The target was an archaeal 2Fe-2S ferredoxin-type domain-containing protein: MGGSLKNHHDTVSKCSTTVRFLRGSLPIGFSSGKIGLSIAEHAIEADISIPTNCTSGTCGTCLVRLVSGSIELPETLPPGLDDYLVDQGGILACCMSPTEDIVVDILPPI

The starting design was a minibinder of 85 residues: DEKEFDYYAREFTNIMKKELDKSLKEFKKTRSLKIIIKFFKKFLKYHLYYKKFFIKNEKYLNAYLTLSFNMFLSKIHRFIKIANQ

Predicted starting complex, target first:
Amino acid sequence: MGGSLKNHHDTVSKCSTTVRFLRGSLPIGFSSGKIGLSIAEHAIEADISIPTNCTSGTCGTCLVRLVSGSIELPETLPPGLDDYLVDQGGILACCMSPTEDIVVDILPPI
Amino acid sequence: DEKEFDYYAREFTNIMKKELDKSLKEFKKTRSLKIIIKFFKKFLKYHLYYKKFFIKNEKYLNAYLTLSFNMFLSKIHRFIKIANQ
Repeated sequence: MGGSLKNHHDTVSKCSTTVRFLRGSLPIGFSSGKIGLSIAEHAIEADISIPTNCTSGTCGTCLVRLVSGSIELPETLPPGLDDYLVDQGGILACCMSPTEDIVVDILPPI
Repeated sequence: DEKEFDYYAREFTNIMKKELDKSLKEFKKTRSLKIIIKFFKKFLKYHLYYKKFFIKNEKYLNAYLTLSFNMFLSKIHRFIKIANQ
């Protein structure tokens, strides 16, 4: 039963978040970690491979789909993300970090 | 290198964002298919221009093709959304 414990100390200081990963509709893993870890860093912790070709959000190779929860987007979107992709739930795993628990499908919205 | 990729990729996306804004504005007024065709002809022109900077590096070529394909799909959907209004 690898890493399924809830962070029961999270009630006072939102110090960590859990990212749950899907491939389509299939749960494939999860990671809990401190605020500030990117989705890609969470994937590494969960032994899940998300394709990347850059870390700045320029290429969009790390595009995944936010299924539930919310994530704060930068005021200026990186080149690999645009308004349409955001409307479809698109986020860039390599440079975006959750501040609450989220569910992410590693298959991109397109 | 990644710095060079970032520079040209940002240039390509910025140009196409400006071109899309112009084309969407005109398409909202006219509903002319010619506006869409003209935009994607221009998209293809810039796609081929920027592709040549990455041909020799498989990693960055793959990154560029991914960026370009995602842009192509997202821009198509922008026009479809307006057409359905």

The site lay mostly in the target's loops: a stretch rich in small, polar residues from Asn53 to Thr61, and another from Leu77 to Asp82, with Leu63, Tyr84, Leu85 and Ile110 nearby. The binder met it with helices 1 and 3. All structures and outcomes here came from computation, not experiment. Each mutant was built on, and compared with, the best design so far, called the parent.

## Mutant 1: positions 70 and 73

The predicted outcome for Asn70Leu with Leu73Lys was a large gain in binding. Both old side chains, on helix 3, had rested against the target's Ile110. Leu70 also reached the target's Leu63 and Leu85, plausibly a better match for this nonpolar patch than an amide, while Lys73 added a hydrogen bond to the Ile110 backbone. Both edits were carried forward.

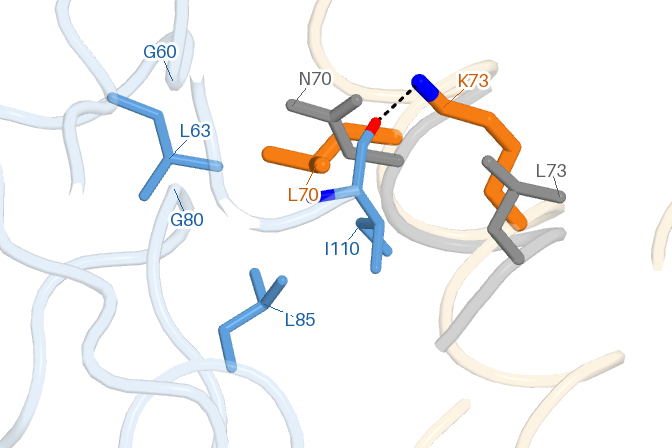
Asn70Leu and Leu73Lys, with old side chains in gray, new ones in orange, and target residues including Leu63, Leu85 and Ile110 in blue. In every panel, a dashed line is a polar contact in that particular model; the description keeps to bonds found in a majority of the models.

## Mutant 2: positions 13 and 57

With Thr13Ser and Asn57Ser, binding was expected to be much poorer. Thr13 on helix 1 had touched the target's Pro79, whereas Asn57, in a binder loop, had no lasting partner. The mutant could not be placed reliably on the target, so contacts offered no explanation. The parent was kept.

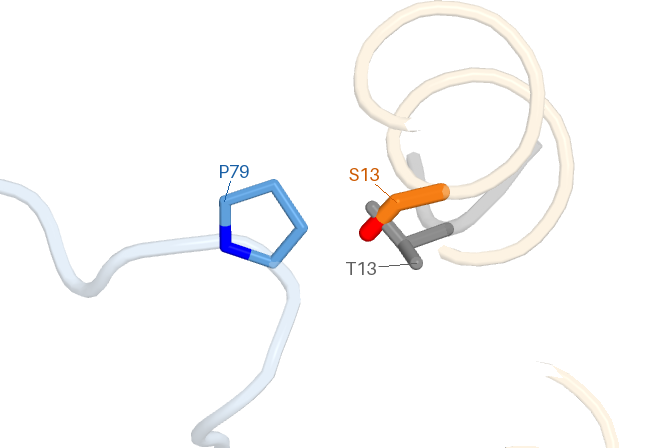
Thr13Ser beside the target's Pro79.

## Mutant 3: positions 10, 63 and 74

Arg10Lys, Ala63Phe and Ser74Tyr were evaluated together, and the prediction was strongly unfavorable. In the parent, these positions met the target's Pro79, Asn53 and Asp82, respectively, the last through a hydrogen bond. No dependable complex emerged, perhaps because two aromatic rings crowded places held by small side chains. The edits were dropped.

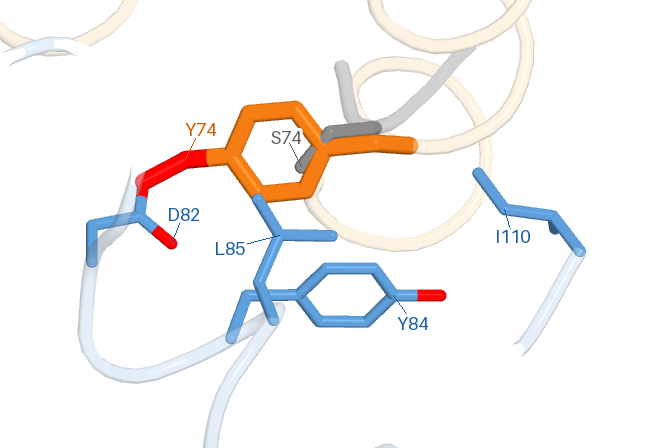
Ser74Tyr among the target's Asp82, Tyr84, Leu85 and Ile110.

## Mutant 4: positions 2, 63 and 66

The modelled effect of Glu2Thr, Ala63His and Thr66Gly on affinity was highly detrimental. Glu2 had grazed the target's Cys54 to Ser56, while Ala63 and Thr66 lay against its Asn53 and Thr61. Glycine removed a contacting side chain and may have loosened helix 3, but the mutant's placement was too uncertain to tell. The parent stayed.

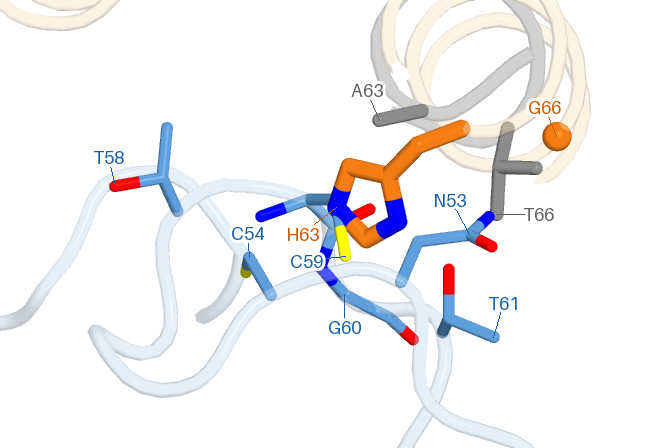
Ala63His and Thr66Gly, laid onto the parent's pose, near the target's Asn53, Cys59 and Thr61.

## Mutant 5: position 78

For Arg78Gln, the computed binding outcome relative to the parent was a gain. Both residues, late in helix 3, leaned on the target's Tyr84, so the contacts did not explain the difference. The edit came alone, however, so the credit belonged to the shorter, neutral glutamine, which was retained.

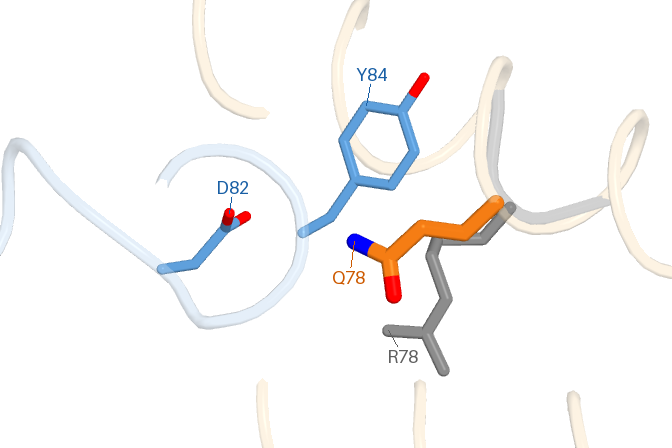
Arg78Gln beside the target's Asp82 and Tyr84.

## Mutant 6: positions 13, 63 and 70

Once Thr13Trp, Ala63Asn and Leu70Val were made, binding was predicted to be far poorer. Thr13 had met the target's Pro79, Ala63 had brushed its Asn53 and Cys59, and Leu70 had filled its nonpolar patch. Tryptophan may have been too large or valine too short, but there was no trustworthy pose to judge by. None was kept.

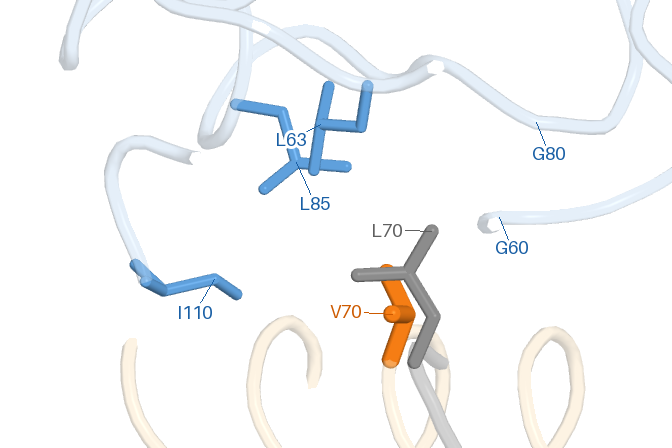
Leu70Val facing the target's Gly60, Leu63, Leu85 and Ile110.

## Mutant 7: positions 53 and 75

Phe53Leu and Lys75His were assessed as a pair, and the computed call was favorable. Binder position 53, on helix 2, had no persistent target contact before or after. Lys75 had formed a salt bridge with the target's Asp82, which His75 gave up without finding another partner. The contacts left the gain unexplained, but that salt bridge was evidently dispensable. This mutant became the parent.

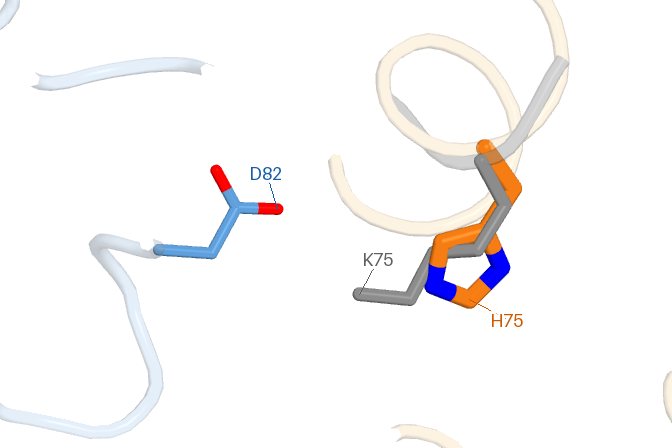
Lys75His near the target's Asp82.

## Mutant 8: positions 2, 10 and 67

The expected effect of Glu2Asn, Arg10Lys and Leu67Gly on affinity was severely detrimental. Asn2 lost a faint contact, and Lys10 stayed on the target's Pro79 but lacked arginine's hydrogen bond to the backbone of target Leu77. Gly67 preserved a backbone hydrogen bond with the target's Cys59 but lost leucine's packing against Cys59 and Pro79, probably leaving a gap. Closer contact between Ala63 and the target's Asn53 did not compensate, and the parent stood.

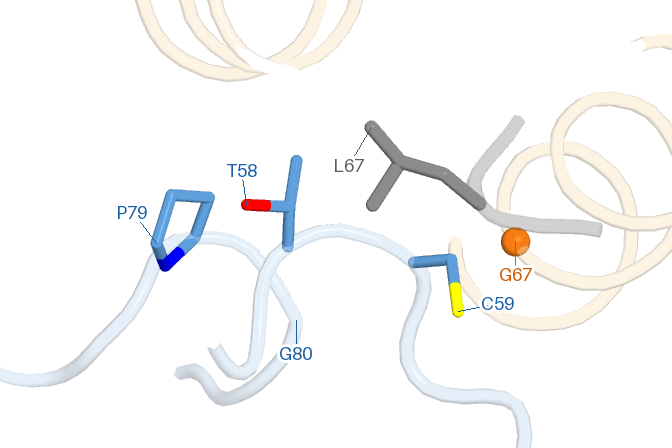
Leu67Gly with the target's Thr58, Cys59, Pro79 and Gly80.

## Mutant 9: positions 10 and 73

The predicted outcome for Arg10Tyr with Lys73Glu was a loss in binding. Tyr10 spread over the target's Thr58, Pro78 and Pro79, Glu73 rested on its Ile110, and the binder's Asp6 and Ala9 gained packing. Yet the hydrogen bonds to the target backbone at Leu77 and Ile110 disappeared, suggesting that long, positive donors were worth more than the added packing. Neither edit was kept.

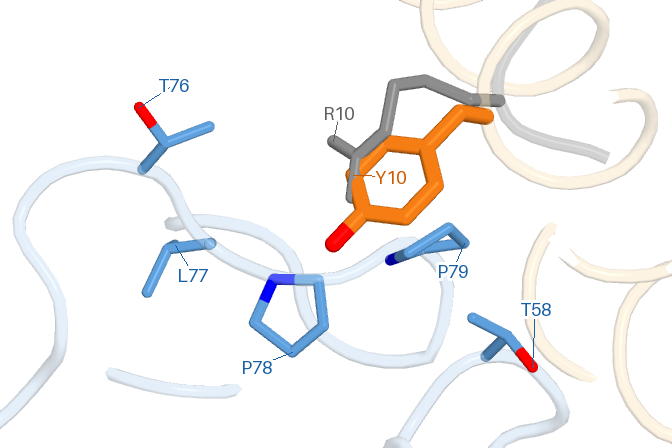
Arg10Tyr beside the target's Thr58, Leu77, Pro78 and Pro79.

## Mutant 10: positions 70 and 74

With Leu70Arg and Ser74Arg in place, modelled binding was much poorer. Leu70 had nestled among the target's Gly60, Leu63, Leu85 and Ile110, and Ser74 had hydrogen-bonded to its Asp82. No reliable bound arrangement was found, possibly because two bulky charges a helical turn apart suited this largely nonpolar surface badly. The parent remained.

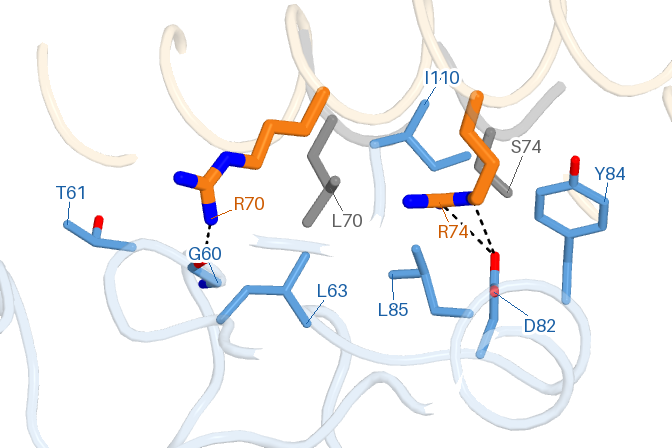
Leu70Arg and Ser74Arg near the target's Leu63, Asp82, Leu85 and Ile110.

## Mutant 11: positions 66, 67 and 74

When Thr66Ile, Leu67Phe and Ser74Arg were evaluated, the prediction was very unfavorable. Position 66 switched from the target's Thr61 to its Asn53, and Phe67 still touched target Cys59 but lost the backbone hydrogen bond and the Pro79 contact. Arg74 formed a salt bridge with the target's Asp82 and lay on its Leu85 and Ile110, while Leu70 lost those two partners and target Leu63. Arginine may thus have displaced the leucine. The mutant was set aside.

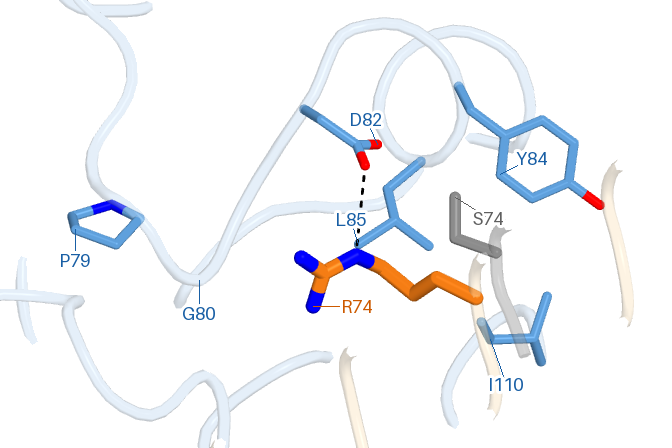
Ser74Arg among the target's Asp82, Tyr84, Leu85 and Ile110.

## Mutant 12: positions 63 and 70

The computed effect of Ala63Gln with Leu70Asn on affinity was detrimental. Gln63 settled against the target's Cys59, which alanine had only skimmed. Asn70 traded leucine's nonpolar contacts for a hydrogen bond to the backbone of target Gly60, probably a poor exchange. A new salt bridge from Lys17 to the target's Asp83 and contact between Ser74 and its Leu85 were not enough, and the parent was retained.

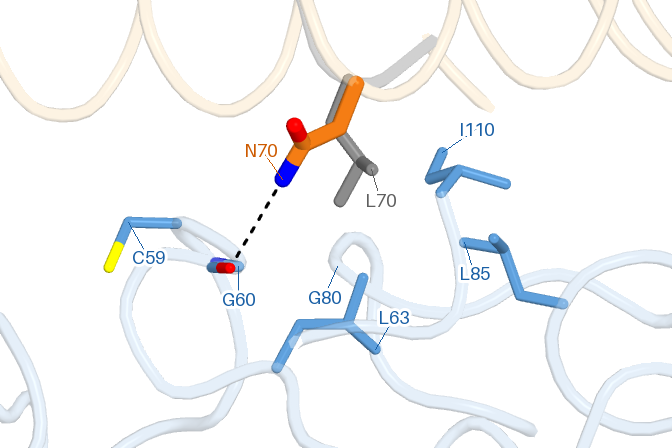
Leu70Asn facing the target's Gly60, Leu63, Leu85 and Ile110.

## Mutant 13: positions 21 and 78

Against the parent, Asp21Lys with Gln78Arg gave a large predicted loss in binding. Position 21 made no stable target contact in either form, and position 78 stayed on the target's Tyr84. Elsewhere, Arg10 lost its hydrogen bond to the backbone of target Leu77. Undoing the favorable edit of mutant 5 probably contributed, though this pair did not isolate it. Both edits were discarded.

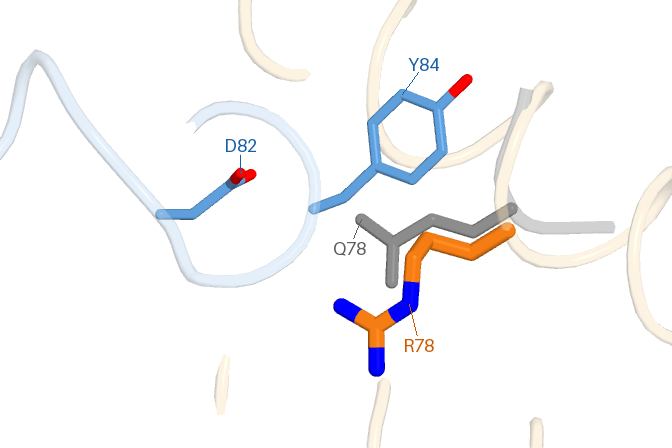
Gln78Arg beside the target's Asp82 and Tyr84.

## Mutant 14: positions 13 and 70

After Thr13Ser and Leu70Asn, binding was expected to be far poorer. Ser13 maintained the contact with the target's Pro79, but Asn70 scarcely reached the patch that leucine had filled, and Arg10 again let go of the target's Leu77. Together with mutant 12, this pointed to a need for nonpolar bulk at position 70. The parent was unchanged.

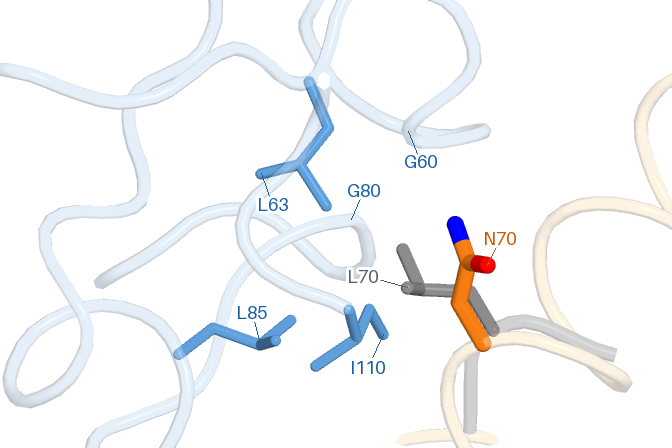
Leu70Asn with the target's Gly60, Leu63, Gly80, Leu85 and Ile110.

## Mutant 15: positions 13 and 63

Thr13Ser and Ala63Gln were assessed together, and the predicted effect on binding was favorable. Ser13 stayed on the target's Pro79. Gln63, longer than alanine and polar at its tip, lay against the target's Asn53 and Cys59 and hydrogen-bonded to the Asn53 backbone, while Leu70 added contact with target Gly80. Each edit had earlier lost in company with Leu70Asn, which further implicated the removal of leucine. Both were carried forward.

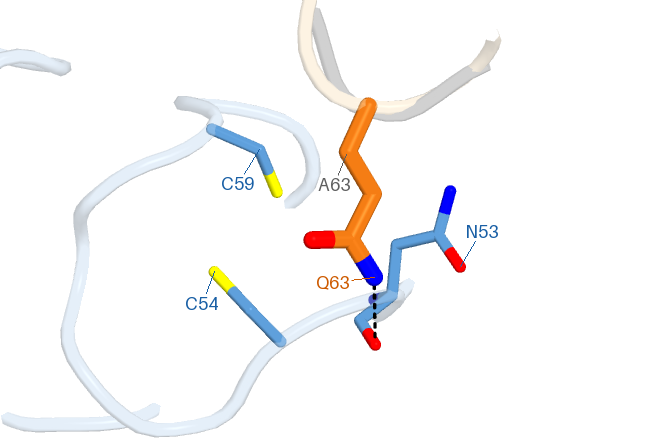
Ala63Gln beside the target's Asn53, Cys54 and Cys59.

## Mutant 16: positions 3, 70 and 74

The modelled effect of Lys3Glu, Leu70Arg and Ser74Arg on affinity was strongly detrimental. Position 3 remained without a partner. Arg70 hydrogen-bonded to the backbone of target Gly60 but ceded the target's Leu85 and Ile110 to Arg74, which formed a salt bridge with its Asp82. Gln63 and Leu67 lost their hydrogen bonds to the target backbone, suggesting that the arginines had unseated helix 3. The parent stayed.

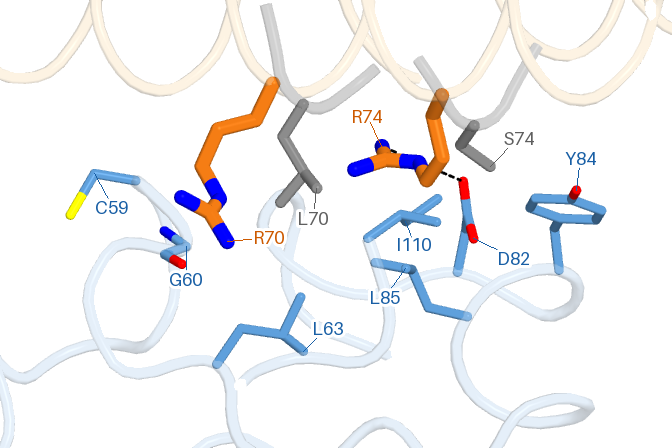
Leu70Arg and Ser74Arg among the target's Gly60, Asp82, Leu85 and Ile110.

## Mutant 17: positions 2, 5 and 21

The computed binding outcome for Glu2Gln, Phe5Tyr and Asp21Lys was a gain. Gln2 rested on the target's Cys54, where glutamate had only brushed its Thr55. Tyr5 kept the ring's contact with target Thr58 and added a hydrogen bond to its backbone, presumably through the new hydroxyl. Lys21 found no partner, but Lys17 engaged the target's Leu81 backbone and Asp82, while Gln63 lost its bond to the backbone of target Asn53. No single edit could be credited, and all three were kept.

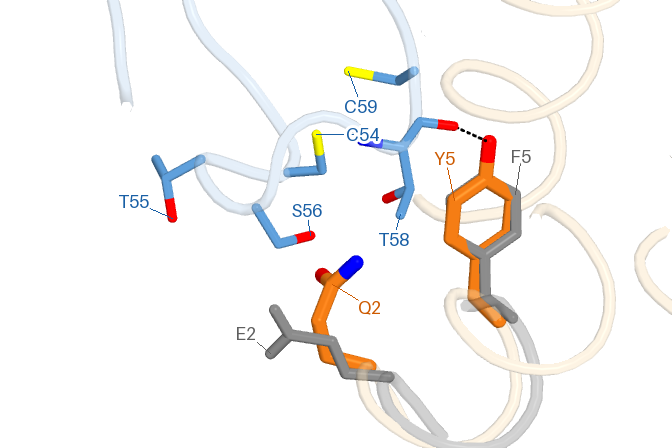
Phe5Tyr and Glu2Gln near the target's Cys54, Thr55 and Thr58.

## Mutant 18: positions 2 and 74

With Gln2Glu and Ser74Arg, binding was predicted to be much poorer. Glu2 gave up the target's Cys54, and Arg74 exchanged serine's hydrogen bond to target Asp82 for contact with its Leu85 and Ile110. Leu70 shifted from the target's Leu63 to its Gly60, and Gln63 lost a hydrogen bond to target Asn53 and contact with Cys54. Crowding by arginine was again a plausible cause, and neither edit was kept.

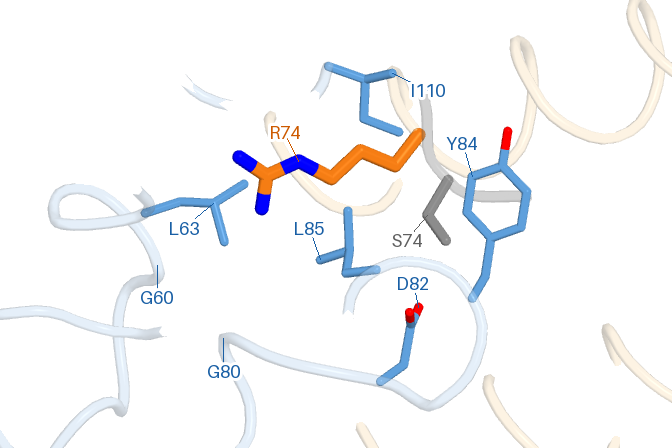
Ser74Arg with the target's Leu63, Asp82, Leu85 and Ile110.

## The design and its lessons

Mutant 17 was the best overall, with predicted binding far better than at the start: DQKEYDYYAREFSNIMKKELKKSLKEFKKTRSLKIIIKFFKKFLKYHLYYKKLFIKNEKYLNQYLTLSFLMFKSHIHQFIKIANQ

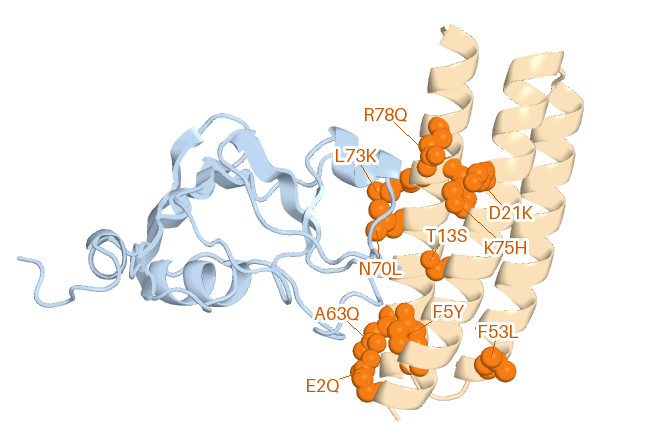
The final complex, with the target in pale blue, the binder in pale orange and side chains that differ from the start as orange spheres.

On helix 3, the predictions favored leucine at position 70, set among the target's Leu63, Leu85 and Ile110, beside a small Ser74 hydrogen-bonded to its Asp82. Leu67 covered the target's Cys59 and Pro79. Polar side chains surrounded this core: Gln63 at the target's Asn53, Lys73 at its Ile110 backbone, and His77 and a neutral Gln78 at its Tyr84.

On helix 1, the favored design set Gln2, Tyr5 and Asp6 along the target's Cys54 to Thr58 loop, Arg10 and a small residue at position 13 against its Pro79, and Lys17 at its Leu81 backbone.

The predictions went against every mutant that replaced Leu70 or Arg10, enlarged Ser74 or put glycine in helix 3, although these edits always came with others. Extra salt bridges did not rescue disturbed packing. What this target appeared to want was a snug leucine core, a small neighbor at position 74, and hydrogen-bonding side chains around the rim.